Engineer: A tryptophan sits among the helices at the site we are considering, on a post-transcriptional regulator from Salisediminibacterium halotolerans.

The target sequence is: MGSHLIQINPYDKRMSIKIEGLFSEHDWTELLQSYKDNRSLISPQSYNIELDCLSFPLQSDYQWHLLERCYNFFNSESFQQISFITNQSKQHIDHSFRHAALNEQFANLQWREV

The starting design, a 75-residue minibinder, is: DSRRAAKLFFIELYKHLFEERRDSDDPQMKAYYARYEALAAEFESGGDDELSDEFLDELESLLEAYAAYVRKAAQ

Computed backbone of the complex, before any changes:
């Protein structure tokens, strides 16, 4: 169903999180523990974070809102740069993310298309 | 319910963030922490099925206000 992978690259000072599929309660629990474990190995103030959403469904306002919540949390952890990786167009991102988002200030957020 | 599980996931993430800053000298951070402690005691004492959506929304709202304060203070 849902799955994740977290990797730390100390040479590039990057934490990479990949999320896939529809998350069950178990999948959220596994992600939480995995993040806590990996987070304990770094200082976010010295790292960038990447969230790979290529295989994560972004079909509803709820799912776009989840990305806003991820941004707010990563920003509160003081990661230097926050990147979301998606196959969505910039026009669709601007429409859907802004429509779902409650926070209109995303100063250190980058969207990367592949 | 996956939506409730996602809400609990973010609550648990923000608890971690609060715990890292529990010893701050910033008066506003102390105020957030005191409010968090009141809600956290109820959160830890209740089962997931026993906590109302209104309570979870209040806790989440507090955590978001904290996140916004931290972002502003970091500017």
């Amino acid at each position: 169903m849902g799955s994740h992978l977290i990797q730390i690259n100390p040479y590039d000072k990057r934490m990479s999180i990949k999320i896939e599929g529809l998350f069950s309660e178990h999948d959220w629990t596994e992600l939480l523990q995995s993040y806590k474990d990996n987070r304990s190995l770094i200082s976010p103030q010295s790292y960038n974070i990447e969230l790979d959403c290529l295989s994560f469904p972004l079909q509803s306002d709820y799912q776009w809102h989840l990305l806003e919540r991820c941004y707010n949390f990563f920003n509160s952890e003081s990661f230097q740069q926050i990147s979301f990786i998606t196959n969505q167009s910039k026009q669709h991102i601007d429409h859907s993310f802004r429509h779902a988002a409650l926070n209109e200030q995303f100063a250190n957020l980058q969207w990367r298309e592949v | 319910d996956s939506r409730r599980a996602a809400k609990l996931f973010f609550i648990e993430l923000y608890k971690h963030l609060f715990e890292e800053r529990r010893d701050s000298d910033d008066p506003q951070m102390k105020a957030y922490y005191a409010r968090y402690e009141a809600l956290a005691a109820e959160f830890e004492s209740g089962g997931d099925d026993e906590l109302s959506d209104e309570f979870l929304d209040e806790l989440e709202s507090l955590l978001e206000a904290y996140a916004a304060y931290v972002r502003k203070a970091a500017q």

Analyst: That tryptophan is the target's W28. Binder helix 1 runs past it, while binder helix 3 meets target R69 and N75. Every structure and outcome here comes from computation, with nothing measured in an assay. Each round edits the working design, meaning the best binder so far.

Engineer: We begin with D1N and L13F. Binder D1, in a loop, hydrogen-bonds through its backbone to target E25, and L13 in helix 1 touches target L32, Y35 and F73. Predict the consequence for engagement.

Analyst: Probably far weaker engagement, so the starting design stays. The binder cannot be placed reliably, leaving no contacts to interpret. Phenylalanine may be too bulky here, but neither edit is isolated.

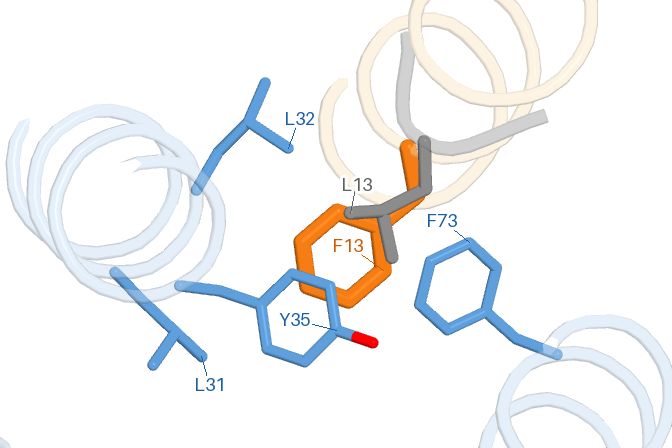
L13F beside target L31, L32, Y35 and F73, with the old side chain gray, the new one orange and target residues blue. Here and below, any dashes link polar atoms that lie close in one sampled model; the text counts only contacts that most of the models share.

Engineer: Binder E60, in helix 3, forms a salt bridge with target R69. Is E60Q predicted to make the binder stick better?

Analyst: No, predicted binding stays roughly where it was, and the edit is not kept. Q60 rests against target N72, and binder H16 reaches target K36. These contacts may offset the lost charge pair.

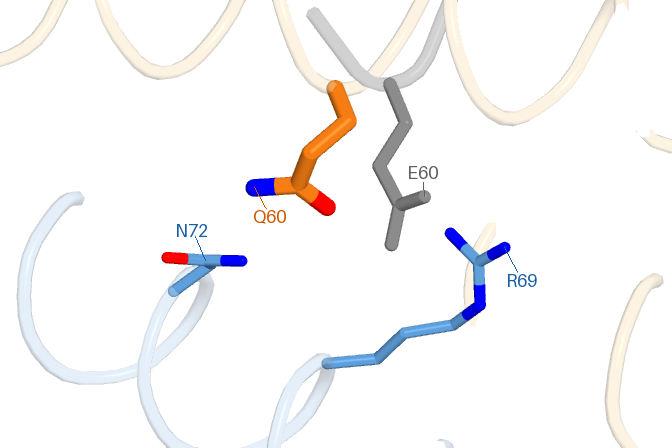
E60Q near target R69 and N72, with the old binder overlaid on the new pose.

Engineer: Binder F9, in helix 1, nestles against target W28, L31 and L32. With F9W, does the modelled binder become less sticky?

Analyst: Yes, it is predicted to be less sticky, so F9 stays. No dependable pose emerges, and I can only suggest that the larger ring fits this nonpolar patch poorly.

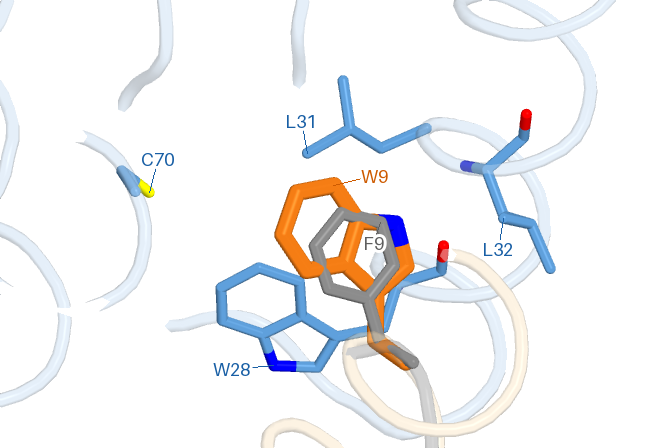
F9W with target W28, L31, L32 and C70.

Engineer: Binder A6, also in helix 1, touches target W28. Is A6M expected to make this a weaker binder?

Analyst: No, a stronger one by prediction, and A6M enters the working design. Methionine keeps target W28 and reaches Y62 and L66, probably filling space that alanine leaves empty. Binder F10 also gains target L66. Binder R3 and R71 gain hydrogen bonds to target Y62 and N75 respectively, while binder D1 loses its bond to target E25.

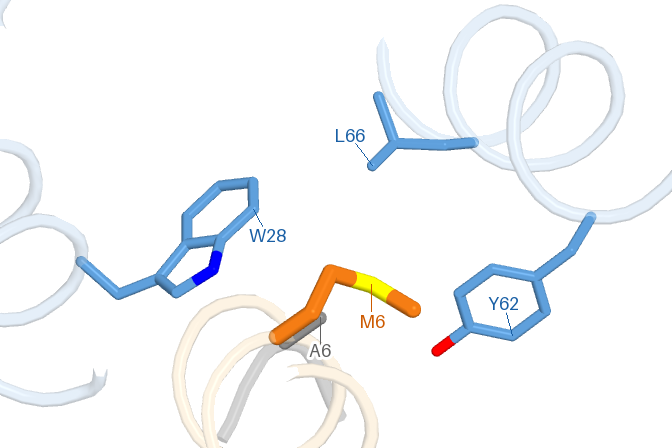
A6M with target W28, Y62 and L66.

Engineer: In helix 3, binder E64 now touches and hydrogen-bonds to target N72, and R71 bonds to the backbone of target N75. Are E64L and R71E together bad news for predicted binding?

Analyst: Yes, computed binding suffers badly, and both are dropped. L64 still touches target N72, but E71 has no stable partner, and binder S2 loses its bond to the backbone of target F23. Glutamate cannot replace arginine as a hydrogen-bond donor, which may contribute.

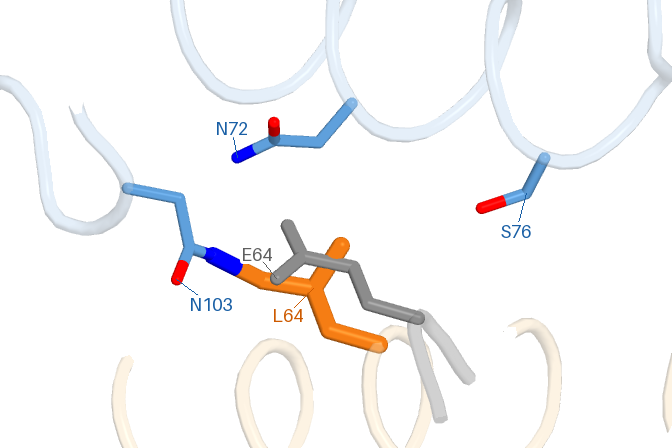
E64L with target N72, S76 and N103.

Engineer: Binder A67, in helix 3, lies against target S76. What does A67T do to predicted engagement?

Analyst: It probably weakens it, so alanine stays. Threonine keeps that contact and adds a hydrogen bond, but binder E64 trades target N72 for N103, and binder R3 loses its bond to target Y62. The branched side chain may disturb the neighbouring fit.

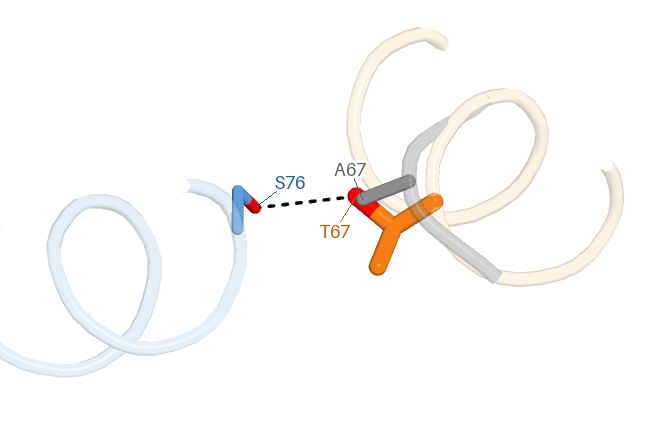
A67T beside target S76.

Engineer: Back to binder E64, with its packing and hydrogen bond to target N72. Is E64M expected to help the binder stick?

Analyst: Yes, it greatly improves predicted binding and joins the working design. M64 touches target N72 without the hydrogen bond, so the contacts alone don't explain the gain. A flexible, uncharged chain may be easier to bury here than glutamate.

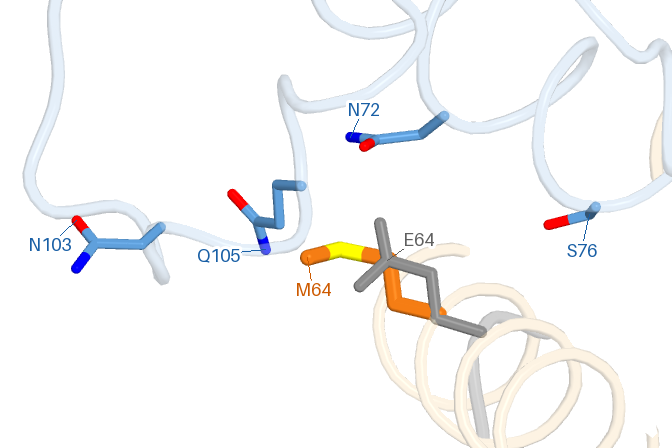
E64M with target N72, S76, N103 and Q105.

Engineer: In helix 1, binder R3 touches target Y62 and bonds to it through its own backbone, while H16 touches target K36. With R3E and H16D, does predicted stickiness fall?

Analyst: No, the modelled binder becomes stickier, and both edits are carried forward. E3 still touches target Y62, without the bond, and D16 forms a salt bridge with target K36. That charge pair is a plausible reason, though the credit cannot be divided.

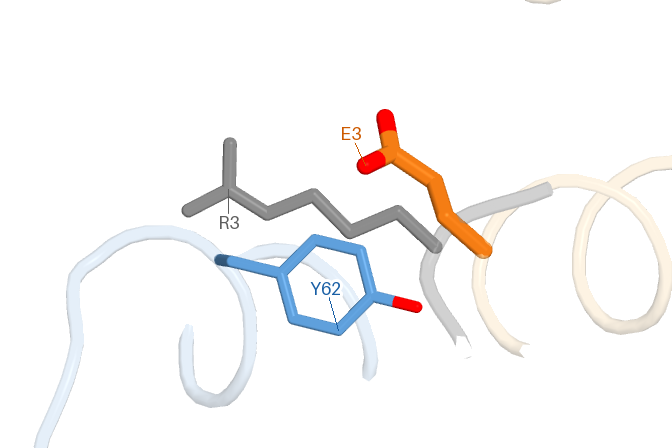
R3E beside target Y62.

Engineer: Binder L63, in helix 3, rests on target S76. Does L63H give a weaker binder in the prediction?

Analyst: Yes, it is predicted to be far weaker, so L63 stays. Histidine adds a hydrogen bond to target S76, and binder D53 pairs with target R69. However, binder L17 loses target S76, and binder E20 loses its salt bridge to target R39. A polar ring here may unsettle helix 1.

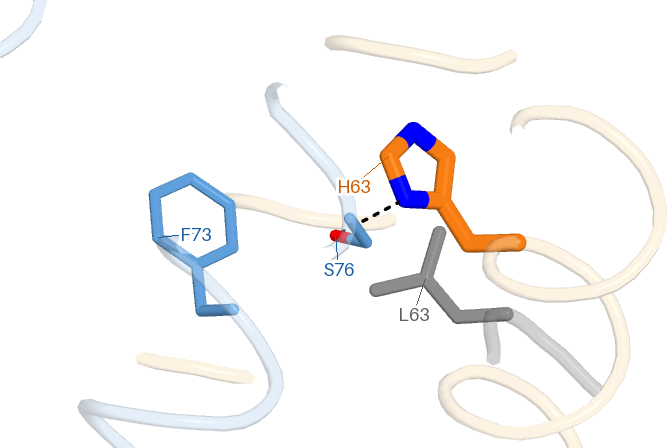
L63H with target F73 and S76.

Engineer: Binder L13 spans target L32, Y35 and F73. Is L13I bad news for modelled binding?

Analyst: Yes, predicted binding suffers greatly, and leucine remains. Isoleucine retains only target F73. It is the same size but branches closer to the backbone, which suggests that shape matters here beyond being nonpolar.

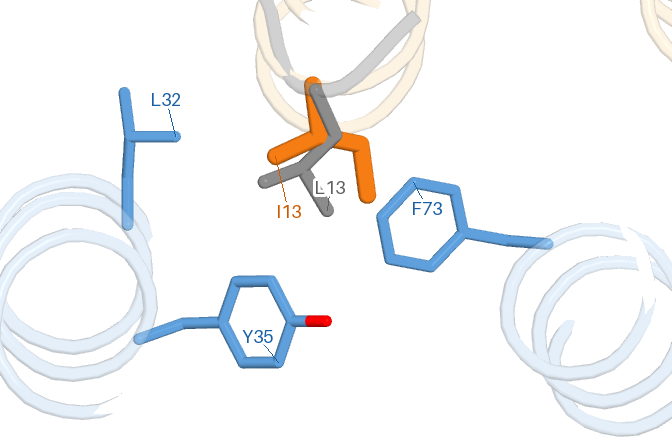
L13I with target L32, Y35 and F73.

Engineer: In helix 3, binder L56 touches target R69, while E60 pairs with that arginine and now touches and hydrogen-bonds to target N72. Predict engagement with L56F and E60Q.

Analyst: Probably much weaker, so neither is kept. F56 only grazes target R69, while Q60 touches it and keeps the bond to target N72. The salt bridges from binder D57 and E60 to that arginine both disappear. E60Q alone is about neutral on the starting design, which casts suspicion on L56F, but the background differs.

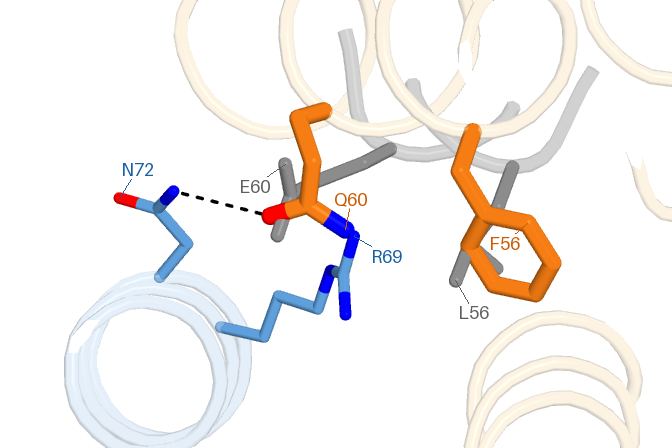
L56F and E60Q with target R69 and N72.

Engineer: Binder R71 hydrogen-bonds to the backbone of target N75. Does R71L make the modelled binder stick better?

Analyst: No, it makes predicted binding far worse and is dropped. Leucine touches target N75, but its side chain cannot donate that bond, a likely cost. Helix 1 gains some contacts, yet binder E20 loses its salt bridge to target R39.

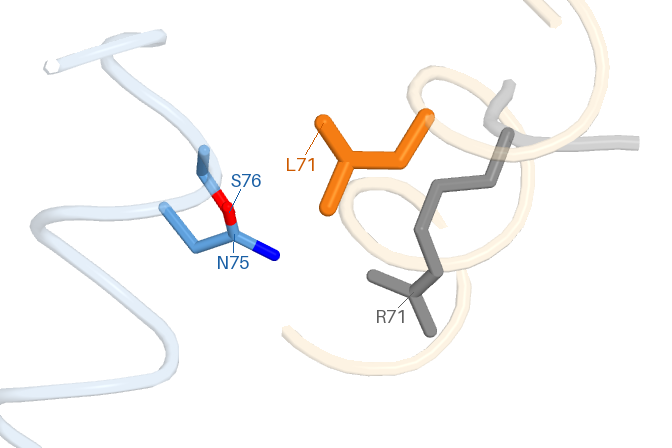
R71L near target N75 and S76, with the old binder overlaid on the new pose.

Engineer: Take the same arginine and its backbone partner. With R71Y, is the binder expected to become less sticky?

Analyst: Yes, much less sticky in the prediction, so R71 stays. Tyrosine lies against target N75 without the hydrogen bond, and binder E20 again loses target R39. Its hydroxyl apparently cannot stand in for arginine's flexible, charged tip.

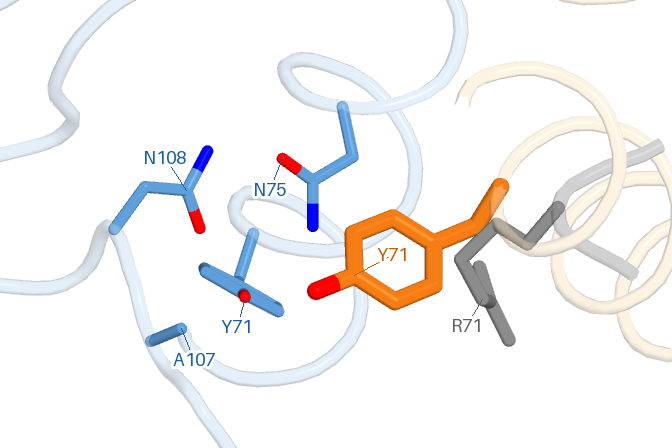
Binder R71Y near the target's own Y71, N75, A107 and N108, with the old binder overlaid on the new pose.

Engineer: Binder L56 touches target R69, and binder R71 bonds to target N75. Do L56W and R71Y together weaken predicted binding?

Analyst: Yes, computed binding is far weaker, and both are discarded. W56 keeps target R69, while binder Y71 touches target F106 and bonds to the backbone of target A107. Binder D57 loses its salt bridge to target R69. Since R71Y is already costly alone, the effect of L56W is unclear.

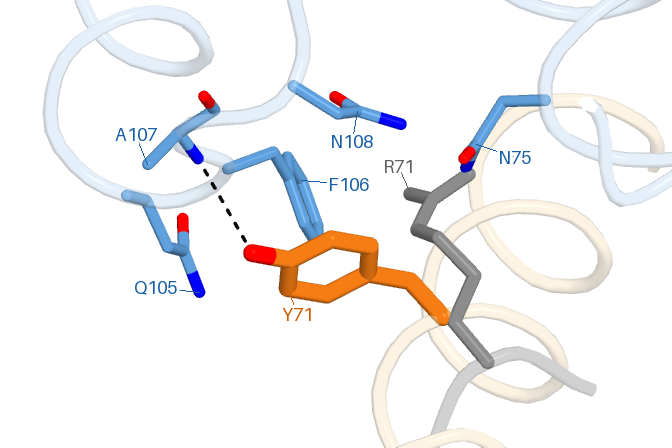
R71Y near target N75, Q105, F106, A107 and N108, with the old binder overlaid on the new pose.

Engineer: Binder F10, in helix 1, sits against target L66, R69 and C70. Is F10Q bad news in the prediction?

Analyst: Yes, modelled binding suffers severely, so F10 stays. Glutamine touches and hydrogen-bonds to target R69 but loses the other partners. The pose shifts, separating binder A5 from target W28 and binder L13 from target L32. The ring probably helps seat the whole helix.

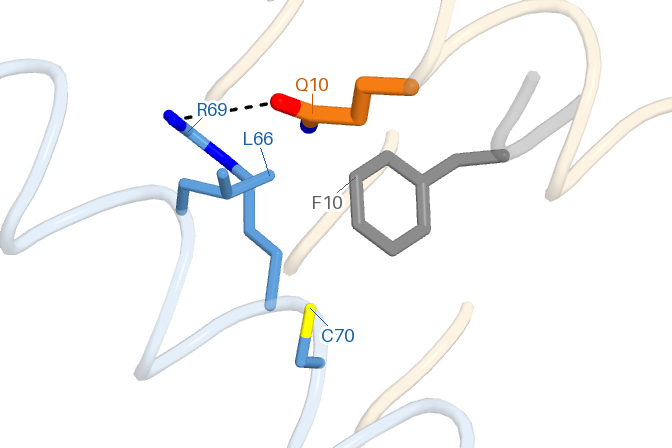
F10Q with target L66, R69 and C70.

Engineer: Binder E12, in helix 1, touches target L32 and forms a salt bridge with target K36, while binder M64 touches target N72. What is the predicted consequence of E12M with M64L?

Analyst: Probably far weaker engagement, and neither is adopted. Both positions keep their packing partners, but the salt bridge goes, and binder L17 leaves target S76 and E77. The lost charge, leucine's branching or both could be responsible.

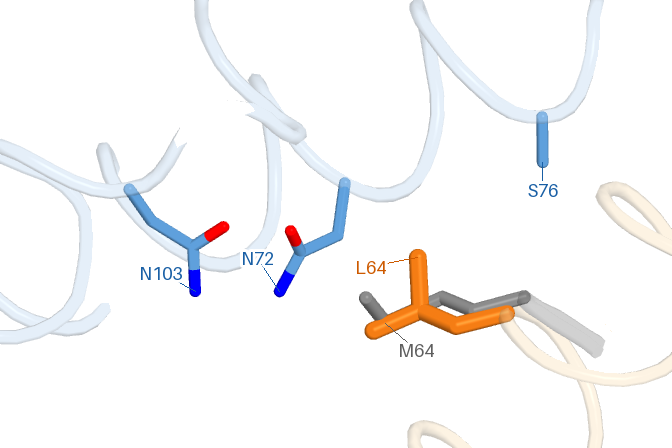
M64L with target N72, S76 and N103.

Engineer: Binder E60 pairs with target R69 and bonds to target N72. Is E60R predicted to improve sticking?

Analyst: No, computed binding gets much worse, so E60 stays. Arginine turns to target E68 and L102, forming a salt bridge with the former. Repulsion from target R69 probably redirects it, and the new pair apparently does not compensate.

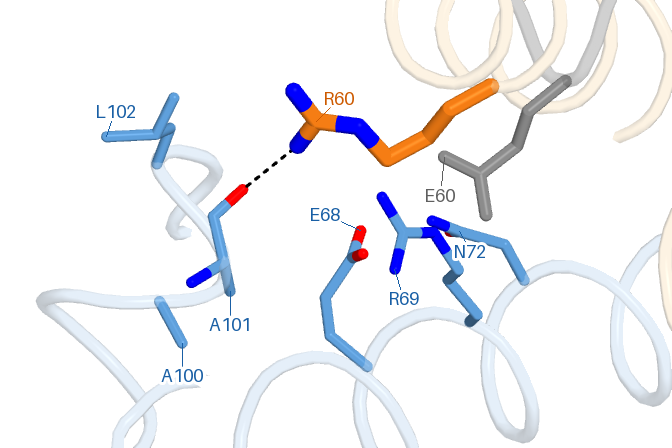
E60R with target E68, R69, N72, A100, A101 and L102.

Engineer: Binder M6 contacts target W28, Y62 and L66, and binder F9 contacts target W28, L31 and L32. With M6L and F9L, is the modelled binder less sticky?

Analyst: Yes, far less sticky by prediction, so both are dropped. L6 keeps methionine's partners, whereas L9 loses target L31. The smaller side chain at position 9 may underfill the patch, although M6L could also contribute.

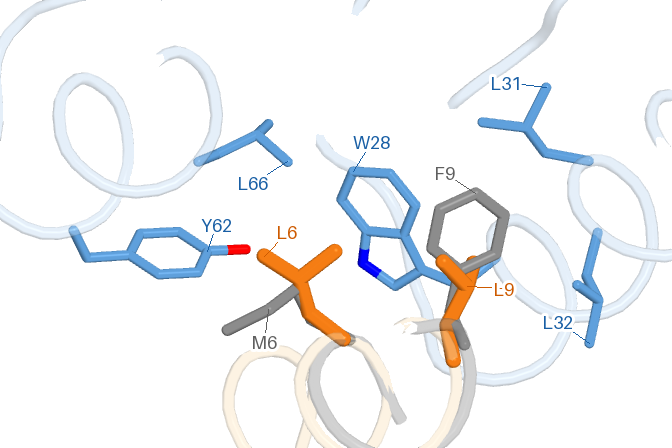
M6L and F9L with target W28, L31, L32, Y62 and L66.

Engineer: Which design comes out best overall?

Analyst: The one carrying R3E, A6M, H16D and E64M. It is predicted to bind far better than the start, and its interface is modelled with confidence.

Its sequence is: DSERAMKLFFIELYKDLFEERRDSDDPQMKAYYARYEALAAEFESGGDDELSDEFLDELESLLMAYAAYVRKAAQ

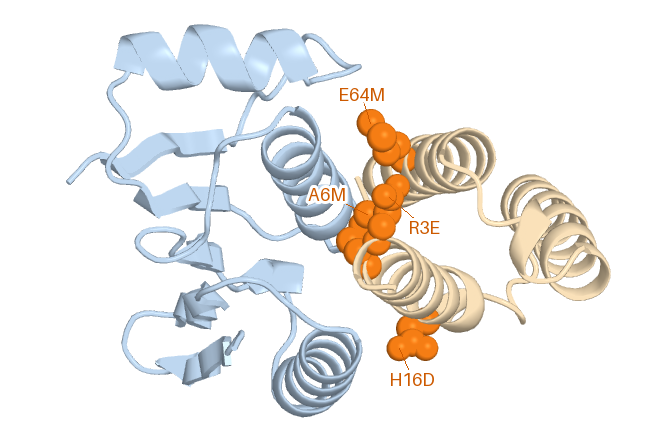
The final complex, with the target pale blue, the binder pale orange and side chains that differ from the start as orange spheres.

Engineer: So what does this target want from a binder?

Analyst: The predictions favor closely fitted nonpolar side chains along helix 1: M6 and F9 around target W28, F10 against target L66 and C70, and L13 across target L32, Y35 and F73. Acidic residues border them, with binder E12 and D16 facing target K36, E20 facing target R39, and D57 and E60 facing target R69. Not every salt bridge need be essential, given the neutral result for E60Q. On helix 3, the predictions favor L63 and a small A67 against target S76, methionine at 64 against target N72, and arginine at 71 bonding to the backbone of target N75.

They disfavor tryptophan at binder position 9, glutamine at 10, isoleucine at 13, arginine at 60, and leucine or tyrosine at 71. Larger rings at 56 are suspect, but appear only in paired edits. They also argue against trading a nonpolar fit for a hydrogen bond, since the edits at 10, 63 and 67 each gain such a bond while predicted binding falls.